Side-chain swaps in an antibody Fv against a HicA family toxin

The target, a type II toxin-antitoxin system HicA family toxin from the DPANN group: MGEKLPVLSGREVISILVHAGFQVKRQTGSHVHLIGINKQTQQRTLVTVPVHGSKEVLPKTLLSILRQAGIARDDFQRLVDN

The starting Fv: VH: QVQLVQSGAEVKKPGSSVKVSCKASGGIVLILYASWVRQAPGQGLEWMGWIRLLDGETNYAQKFQGRVIITADESSNTAYMELNSLKSEDTAVYYCAKVSRPYYEGGGIYFSGTMRIWGQGTMVTVSS VL: DIVLTQTPLSLPVSLGDQASISCRSSQSVVDSDGDDLLHWYLQKPGQSPKLLIYKASNRFSGVPDRFSGSGSGTDFTLKISRVEAEDLGVYFCSQVDNSGLITFGAGTKLELK

Folding the sequences together gives this model.
């Protein structure tokens, strides 16, 4: 299962971020905003996730979300696989 | 880590139905794909189908199409497998398992079909 | 539908023996990295199956290195370099087709002579 990027909807990404300690703050249109501590920098950060029903988040968007959250790809994969 | 706990053993008459539950806890339950696999006594494993908990999308093995109904209740984090028109050859242990979700690779989407976490199994006995 | 053929169906061994189990598939199923989507499970007596090897050759977490998987395309082999008592049980190969349908082989029972 290595470091392959999982296919996830926006709702699923939000669920993973909440599990990792982020909190849903508000929604603006199709975008959900979460607040928490960037895992890499230890600074407060805002993470924005697009939600379009069950439609998957594109790989580049998922990678951007991970950068905003400070979550390394292999750490993210462990959350998904556990 | 996700844990899967199944409902207890059942004894059923031919022609009836059975509904086995699989409750997920720990980990991130919304992202779960749950698979159902059965094993008749002394026999091998038969995959029956899977369900995506996010929205209830299912995929069934052709052998069971029309007889099996796999559902999920997001509010209780529980997947269900209902098998109708039971016959004695449906006597088996029924397992639920977490199956790996699809992944991106080289511009495509792939599904490995690996089942990493298994429930304890539910014995269903069909006898007159 | 994929058909997986395991040989042998029963493999009697003495502890310390090498063991080799074959799985042949009616179809090759690979991802774009060339990873074969064929997996191996062990079911010990009275237990649920457990993932042993994924994508033909990758040991799952906690699996001892005496287990190795090999092969590609349609022909796959699981080897145990030195059989221990805890290795006894039934070994299943499994593969997924392009439509997401999962198939198991019939199983190979590893048992004491």
């Amino acid at each position: 299962m290595g470091e392959k990027l999982p296919v996830l909807s926006g709702r699923e990404v939000i669920s993973i971020l909440v599990h990792a300690g982020f909190q849903v703050k508000r929604q603006t249109g199709s975008h959900v905003h979460l607040i928490g501590i960037n895992k890499q920098t230890q600074q407060r950060t805002l993470v924005t996730v697009p939600v379009h029903g069950s439609k998957e988040v594109l790989p580049k968007t998922l990678l951007s979300i991970l950068r905003q959250a400070g979550i390394a790809r292999d750490d993210f994969q462990r959350l998904v696989d556990n | 880590q996700v844990q899967l706990v199944q409902s207890g053993a059942e004894v059923k008459k031919p022609g009836s139905s059975v509904k086995v539950s699989c409750k997920a806890s720990g980990g991130i339950v919304l992202i779960l794909y749950a698979s159902w696999v059965r094993q008749a006594p002394g026999q091998g494993l038969e995959w029956m189908g899977w369900i995506r908990l996010l929205d209830g999308e299912t995929n069934y093995a052709q052998k069971f199409q029309g007889r099996v109904i796999i559902t999920a209740d997001e509010s209780s984090n529980t997947a269900y497998m209902e098998l109708n028109s039971l016959k004695s050859e449906d006597t088996a242990v029924y397992y639920c398992a977490k199956v790996s979700r699809p992944y991106y690779e080289g511009g495509g989407i792939y599904f490995s079909g690996t089942m990493r976490i298994w429930g304890q199994g539910t014995m269903v006995t069909v006898s007159s | 539908d994929i058909v997986l053929t395991q040989t042998p169906l029963s493999l009697p061994v003495s502890l310390g023996d090498q063991a080799s189990i074959s799985c042949r598939s009616s179809q090759s199923v690979v991802d774009s990295d060339g990873d074969d989507l064929l997996h191996w499970y062990l079911q010990k007596p009275g237990q649920s199956p457990k993932l042993l090897i994924y994508k033909a050759s990758n040991r799952f977490s906690g699996v001892p290195d005496r287990f190795s998987g090999s092969g590609s395309g349609t022909d796959f082999t699981l080897k145990i370099s030195r059989v221990e008592a805890e290795d006894l049980g039934v070994y299943f190969c499994s593969q997924v087709d392009n439509s997401g349908l999962i198939t198991f082989g019939a199983g190979t029972k590893l048992e004491l002579k």

The site took in the target's N-terminal loop (K4 to S9), a helical face (R11 to H19), the S54 to P59 stretch and the C-terminal end (L79 to N82). Most starting contacts came from the heavy chain. Residues are numbered sequentially along each chain, and those without a heavy-chain or light-chain label are the target's. All structures and binding outcomes here were computed, and none was measured. Each step was compared with the baseline, the best design up to then.

Step 1. The heavy-chain Y104G variant, modelled with the target, was seemingly a weaker binder. This CDR-H3 tyrosine had rested against L5, P6, V7 and P59 and hydrogen bonded to the V57 backbone. Glycine kept only the main-chain bond to L5. Heavy-chain Y103 picked up L5, P6 and Q77, but apparently could not replace a ring that bridged separate stretches of the target. The tyrosine stayed.

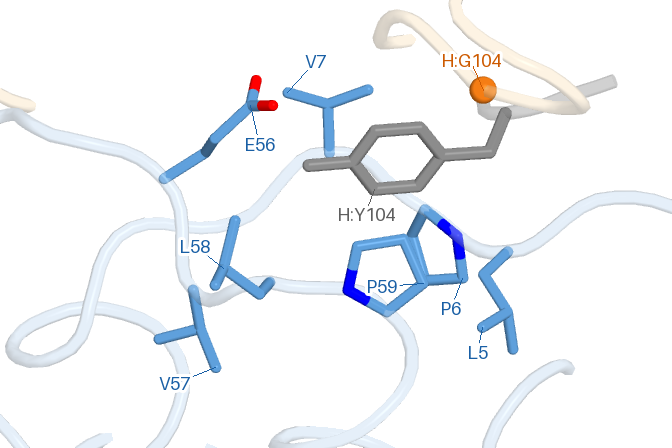
Heavy-chain Y104G near L5, P6, V7, V57 and P59, with the old side chain gray, the new one orange and target residues blue. The close-ups each come from a single predicted structure, whose polar contacts are dashed; the text goes by what most predictions agree on, which may be fewer bonds.

Step 2. As a result of heavy-chain S112V, predicted affinity decreased. Neither residue made lasting contact with the target from this CDR-H3 position. The losses came elsewhere: heavy-chain V2 left N82, and heavy-chain K98 and R101 let go of V80. Valine may have nudged the loop, though the contacts offered no direct explanation. Serine was kept.

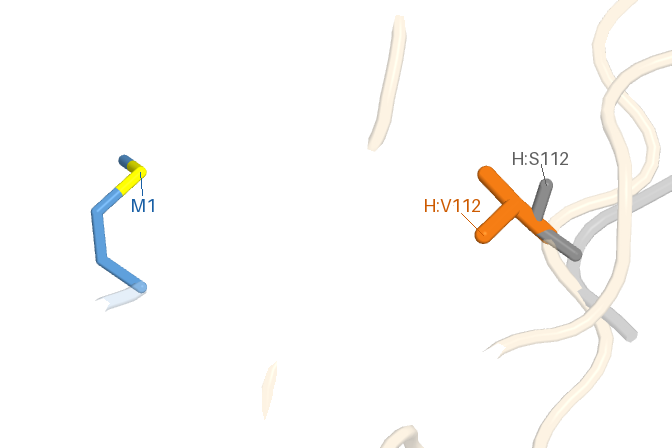
Heavy-chain S112V, shown with target M1.

Step 3. The way I read the prediction, heavy-chain I28S was a large loss for binding. In CDR-H1, isoleucine had covered S15, I16, H19 and L79, whereas serine offered just a backbone hydrogen bond to H19. Heavy-chain I31 also came away from E12, I16 and V80, despite some new contacts from its neighbors. I suspect that in this baseline, a small polar residue left the loop poorly seated on the helix. The swap was dropped.

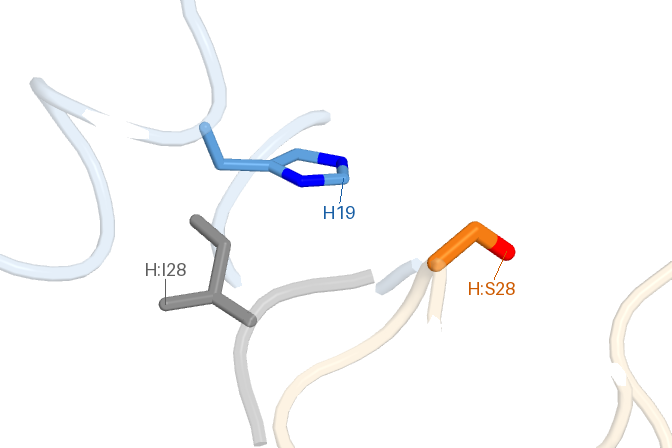
Heavy-chain I28S near H19, with the old binder laid onto the new pose.

Step 4. Modelled in complex, the heavy-chain L30M variant looked like a weaker binder. The CDR-H1 leucine had touched R11 and S15, and methionine reached only S15. Heavy-chain K98 also lost its bond to the V80 backbone. The more flexible chain may have fitted less snugly in this pose, but the contact changes were modest. Leucine remained.

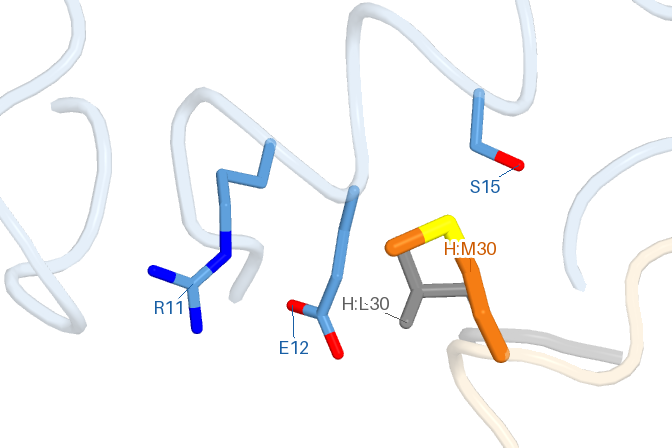
Heavy-chain L30M beside R11, E12 and S15.

Step 5. With heavy-chain D55L, computed affinity increased. The CDR-H2 aspartate had hydrogen bonded to S54, while leucine lay against both S9 and S54. Nearby, heavy-chain R52 formed new salt bridges with E12 and E56. Removing a negative charge beside that acidic patch plausibly freed the arginine to engage it. That apparently outweighed heavy-chain I28 and L30 loosening from S15, and heavy-chain K98 from V80. This became the baseline.

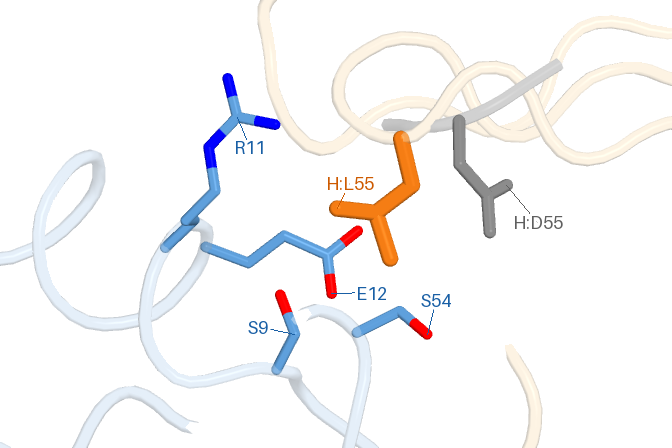
Heavy-chain D55L among S9, R11, E12 and S54.

Step 6. As I see it, heavy-chain L30R was a non-event for predicted binding. By now the leucine only grazed S15, so there was probably little packing to lose. Arginine put a positive charge near R11, and heavy-chain L55 slipped off S54, with no evident net cost. The baseline was unchanged.

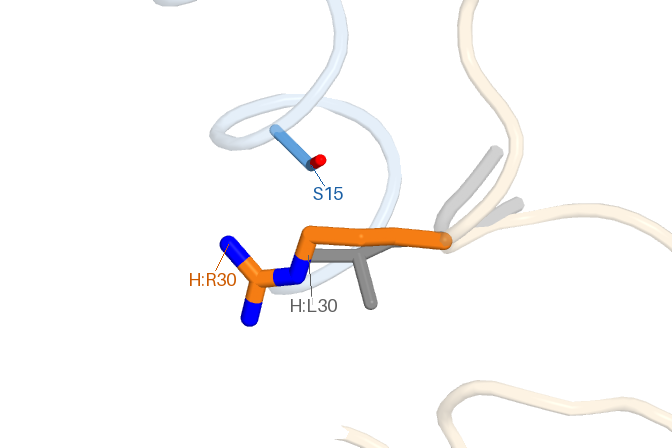
Heavy-chain L30R next to S15.

Step 7. The light-chain K55L variant was, in the model, seemingly no different as a binder. The CDR-L2 lysine had sat near the like-charged K4, and leucine had no lasting target contact. Any relief from repulsion may have been offset by light-chain D33 losing its salt bridge to K4. Heavy-chain K98 and R101 gained contacts at N82 and V80, respectively, without tipping the balance. The swap was not kept.

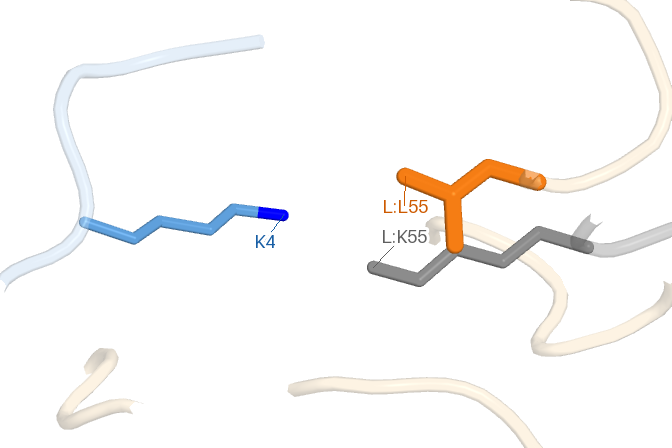
Light-chain K55L, shown with target K4.

Step 8. Following heavy-chain P102L, predicted affinity fell sharply. Locally little changed, since leucine kept proline's packing and main-chain hydrogen bond with V7. Farther off, heavy-chain I28 lost I16, H19 and L79, while heavy-chain L30 moved onto I16 and H19 and heavy-chain R52 bonded to the V7 backbone. Proline restricts its own backbone, so my guess is that it held CDR-H3 in a useful shape. It stayed.

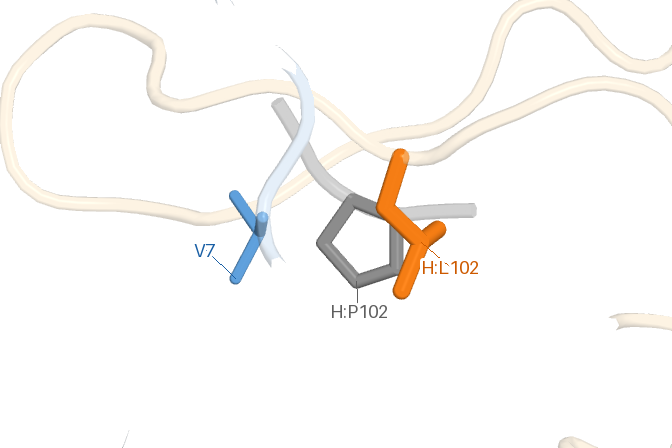
Heavy-chain P102L against V7.

Step 9. To my eye, heavy-chain I28V made no real difference to modelled binding. Valine, one carbon shorter, still covered I16 and H19 but fell short of L79, and heavy-chain R101 regained V80. A branched hydrophobic residue seemed sufficient here, where serine had not been. The baseline kept its isoleucine.

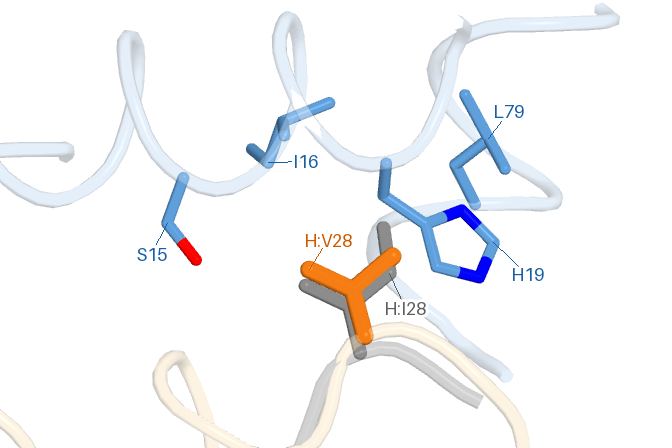
Heavy-chain I28V facing S15, I16, H19 and L79.

Step 10. Modelled with the target, the heavy-chain E105D variant appeared to bind about as well. The CDR-H3 glutamate had both touched K4 and formed a salt bridge with it. The shorter aspartate kept only the touch, and heavy-chain R101 again reached V80. That particular bridge seemed to count for little, perhaps because the negative charge was still nearby. Glutamate remained.

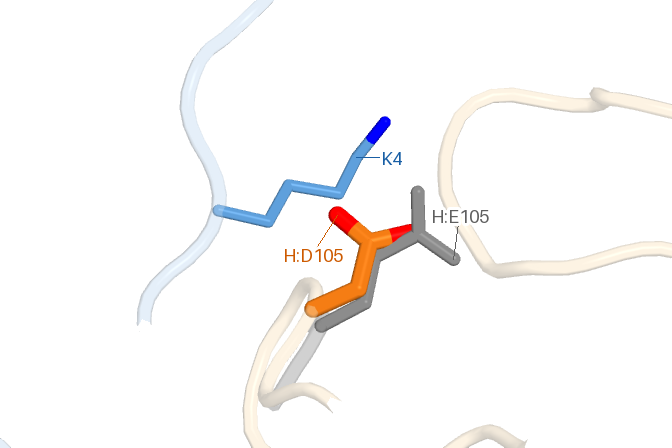
Heavy-chain E105D beside K4.

Step 11. As a result of heavy-chain I31F, expected affinity decreased. This CDR-H1 isoleucine had nestled among E12, I16 and V80, but phenylalanine found no stable contact at all. Heavy-chain L30 moved onto S15 and I16, heavy-chain I28 left I16, and heavy-chain R101 touched V80. The ring was probably too bulky for the space, and the swap was dropped.

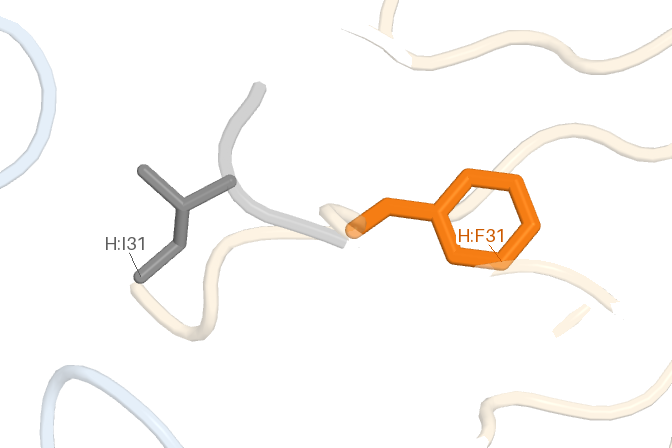
Heavy-chain I31F with the old binder laid onto the new pose and no target residue close enough to draw.

Step 12. By my reading of the model, heavy-chain Y103F was neutral for binding. Both rings lay against K4 from CDR-H3, and no other contact changed. That suggested the ring supplied the contact and the hydroxyl was dispensable. The baseline stood.

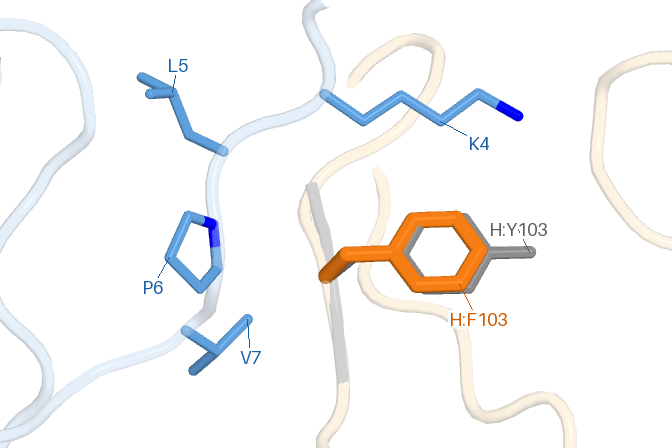
Heavy-chain Y103F alongside K4, L5, P6 and V7.

Step 13. The heavy-chain R101V variant, modelled in complex, was seemingly a stronger binder. The CDR-H3 arginine had touched P6 and L8, hydrogen bonded to the V7 backbone and formed a salt bridge with E12. Valine gave up the polar bonds and sat against P6, L8 and V80. A compact hydrophobe likely suited that nonpolar patch better, especially as heavy-chain R52 already paired with E12. CDR-H1 shifted too: heavy-chain I28 left I16, H19 and L79, heavy-chain L30 took up S15 and I16, and heavy-chain V29 met N82. The swap joined heavy-chain D55L in the baseline.

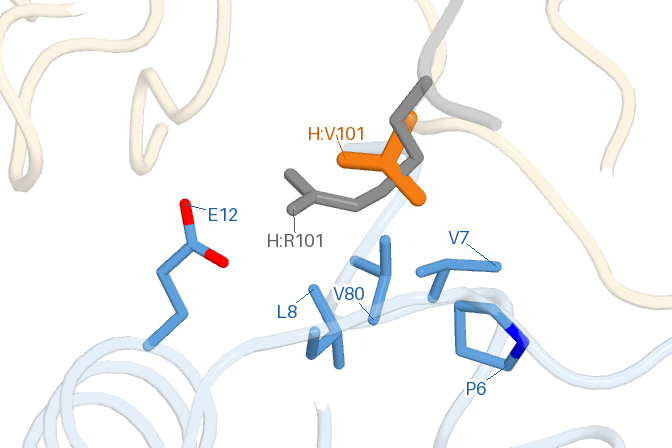
Heavy-chain R101V among P6, V7, L8, E12 and V80.

Step 14. With heavy-chain R52H, computed affinity dropped steeply. The CDR-H2 arginine had formed salt bridges with E12 and E56. Histidine, shorter and mostly uncharged, only touched and hydrogen bonded to E12. Heavy-chain L32 lost E12, and heavy-chain L54 and E74 lost their bonds to R11, while gains at L79 and D81 did not compensate. Arginine's charge and reach seemed to anchor this whole side, so it stayed.

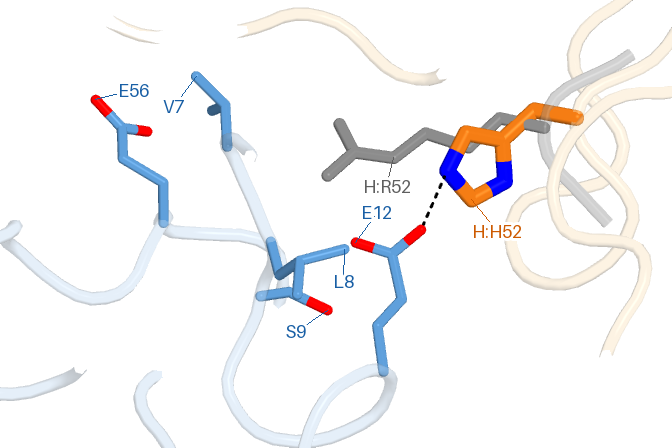
Heavy-chain R52H near S9, E12 and E56.

Step 15. The way I see it, heavy-chain L55I left predicted binding where it was. Isoleucine touched S54 just as leucine had, although heavy-chain L54 stopped packing against R11. This fitted the idea that the position benefited from being nonpolar rather than acidic, with exact shape secondary. Leucine was retained.

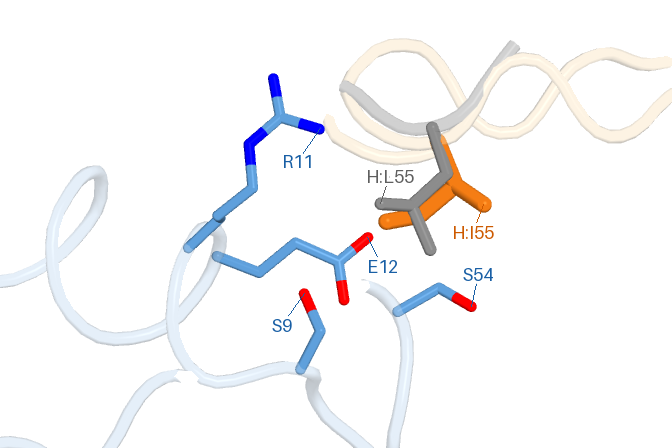
Heavy-chain L55I near S9, R11, E12 and S54.

Step 16. The heavy-chain R52E variant came out of the modelling as a far weaker binder. The salt bridges to E12 and E56 gave way to a negative charge beside E12. As with histidine, heavy-chain L54 and E74 lost their bonds to R11 and heavy-chain V101 gained one to D81. Heavy-chain L32 also left I16. Both replacements pointed to a need for positive charge here, and arginine stayed.

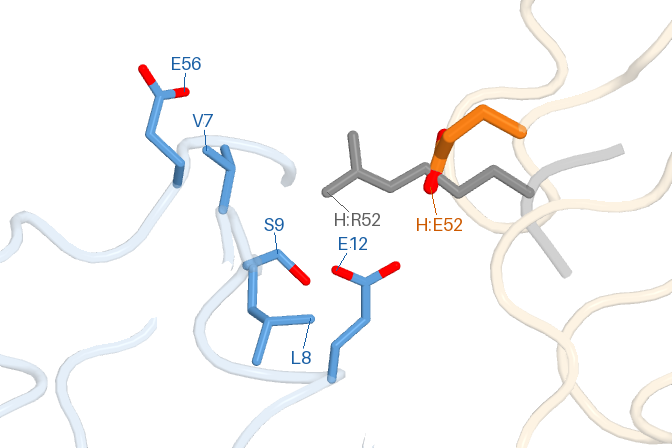
Heavy-chain R52E facing S9, E12 and E56.

Step 17. With heavy-chain E105D, now on the baseline carrying heavy-chain R101V, predicted affinity held. This time glutamate merely touched K4, and aspartate added a salt bridge, the reverse of step 10. Since neither losing nor gaining the bridge mattered, I took it to be a minor contributor. The swap was not kept.

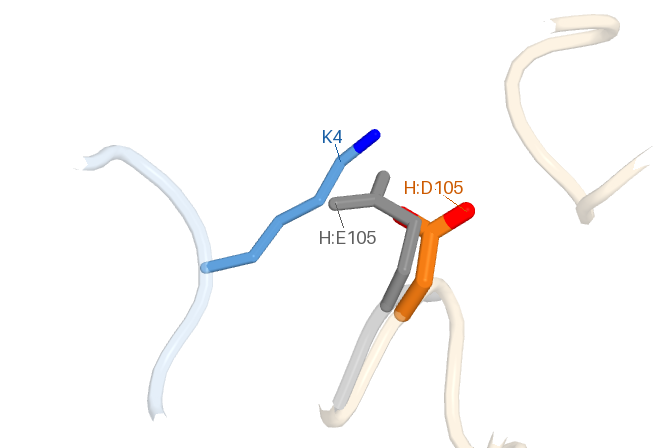
Heavy-chain E105D, shown with target K4.

Step 18. As I read it, heavy-chain I28R was a non-event for modelled binding. Isoleucine now only brushed H19 and N82, and arginine did the same. The position had been sensitive in step 3, but the CDR-H1 shift in step 13 had apparently left it little to do. The baseline stood.

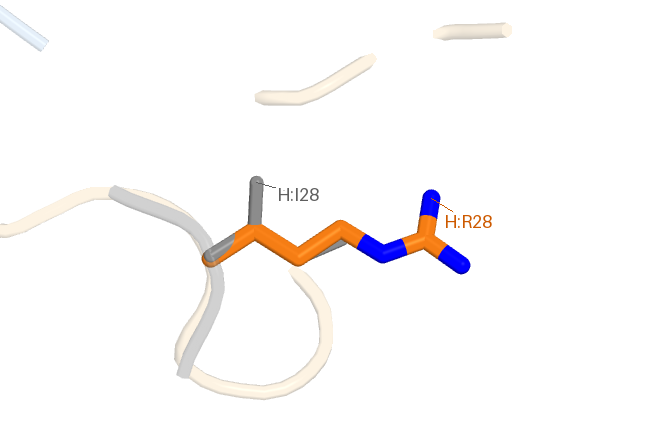
Heavy-chain I28R, with no target residue close enough to draw.

The best design overall carried heavy-chain D55L/R101V. It was predicted to bind better than the start, and its interface was modelled with confidence.

Its sequence: VH: QVQLVQSGAEVKKPGSSVKVSCKASGGIVLILYASWVRQAPGQGLEWMGWIRLLLGETNYAQKFQGRVIITADESSNTAYMELNSLKSEDTAVYYCAKVSVPYYEGGGIYFSGTMRIWGQGTMVTVSS VL: DIVLTQTPLSLPVSLGDQASISCRSSQSVVDSDGDDLLHWYLQKPGQSPKLLIYKASNRFSGVPDRFSGSGSGTDFTLKISRVEAEDLGVYFCSQVDNSGLITFGAGTKLELK

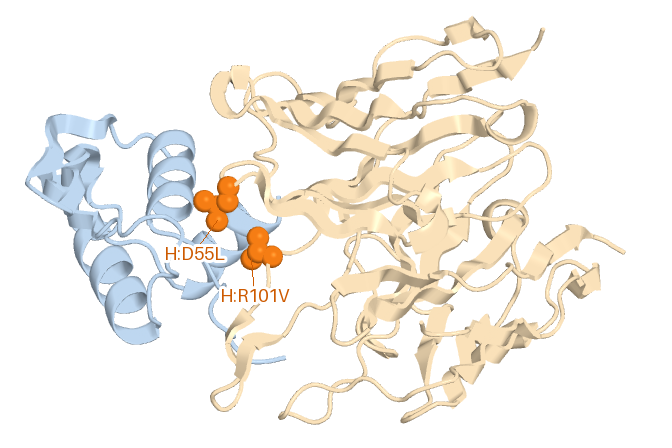
The whole final complex, with the target pale blue, the binder pale orange and the side chains that differ from the start as orange spheres.

So what did this target want? Along its N-terminal loop, the predictions favored a CDR-H3 paired backbone to backbone with L5 and V7. That went with proline at heavy-chain 102, tyrosine at heavy-chain 104 reaching across to V57 and P59, and a small hydrophobe at heavy-chain 101 against P6, L8 and V80. At the acidic E12 and E56 patch, they favored arginine at heavy-chain 52, with leucine or isoleucine at heavy-chain 55 beside S54.

On the helical face, the models favored aliphatic CDR-H1 side chains, though the contacts shifted from heavy-chain I28 and I31 to heavy-chain L30 and L32. Heavy-chain E74 paired with R11, heavy-chain K98 and R116 held the C-terminal end, and light-chain D31, D33 and D35 surrounded K4, but none of these was swapped directly. Heavy-chain 103 accepted either tyrosine or phenylalanine, and heavy-chain 105 either acid.

The predictions argued most strongly against replacing heavy-chain R52 or P102, and against serine at heavy-chain 28 while that position still lay on the helix. They also disfavored heavy-chain Y104G, I31F, L30M and S112V, the last despite having no lasting target contact. Both predicted gains came from trading a charged residue for an aliphatic one, so a hydrogen bond or salt bridge was not automatically worth keeping.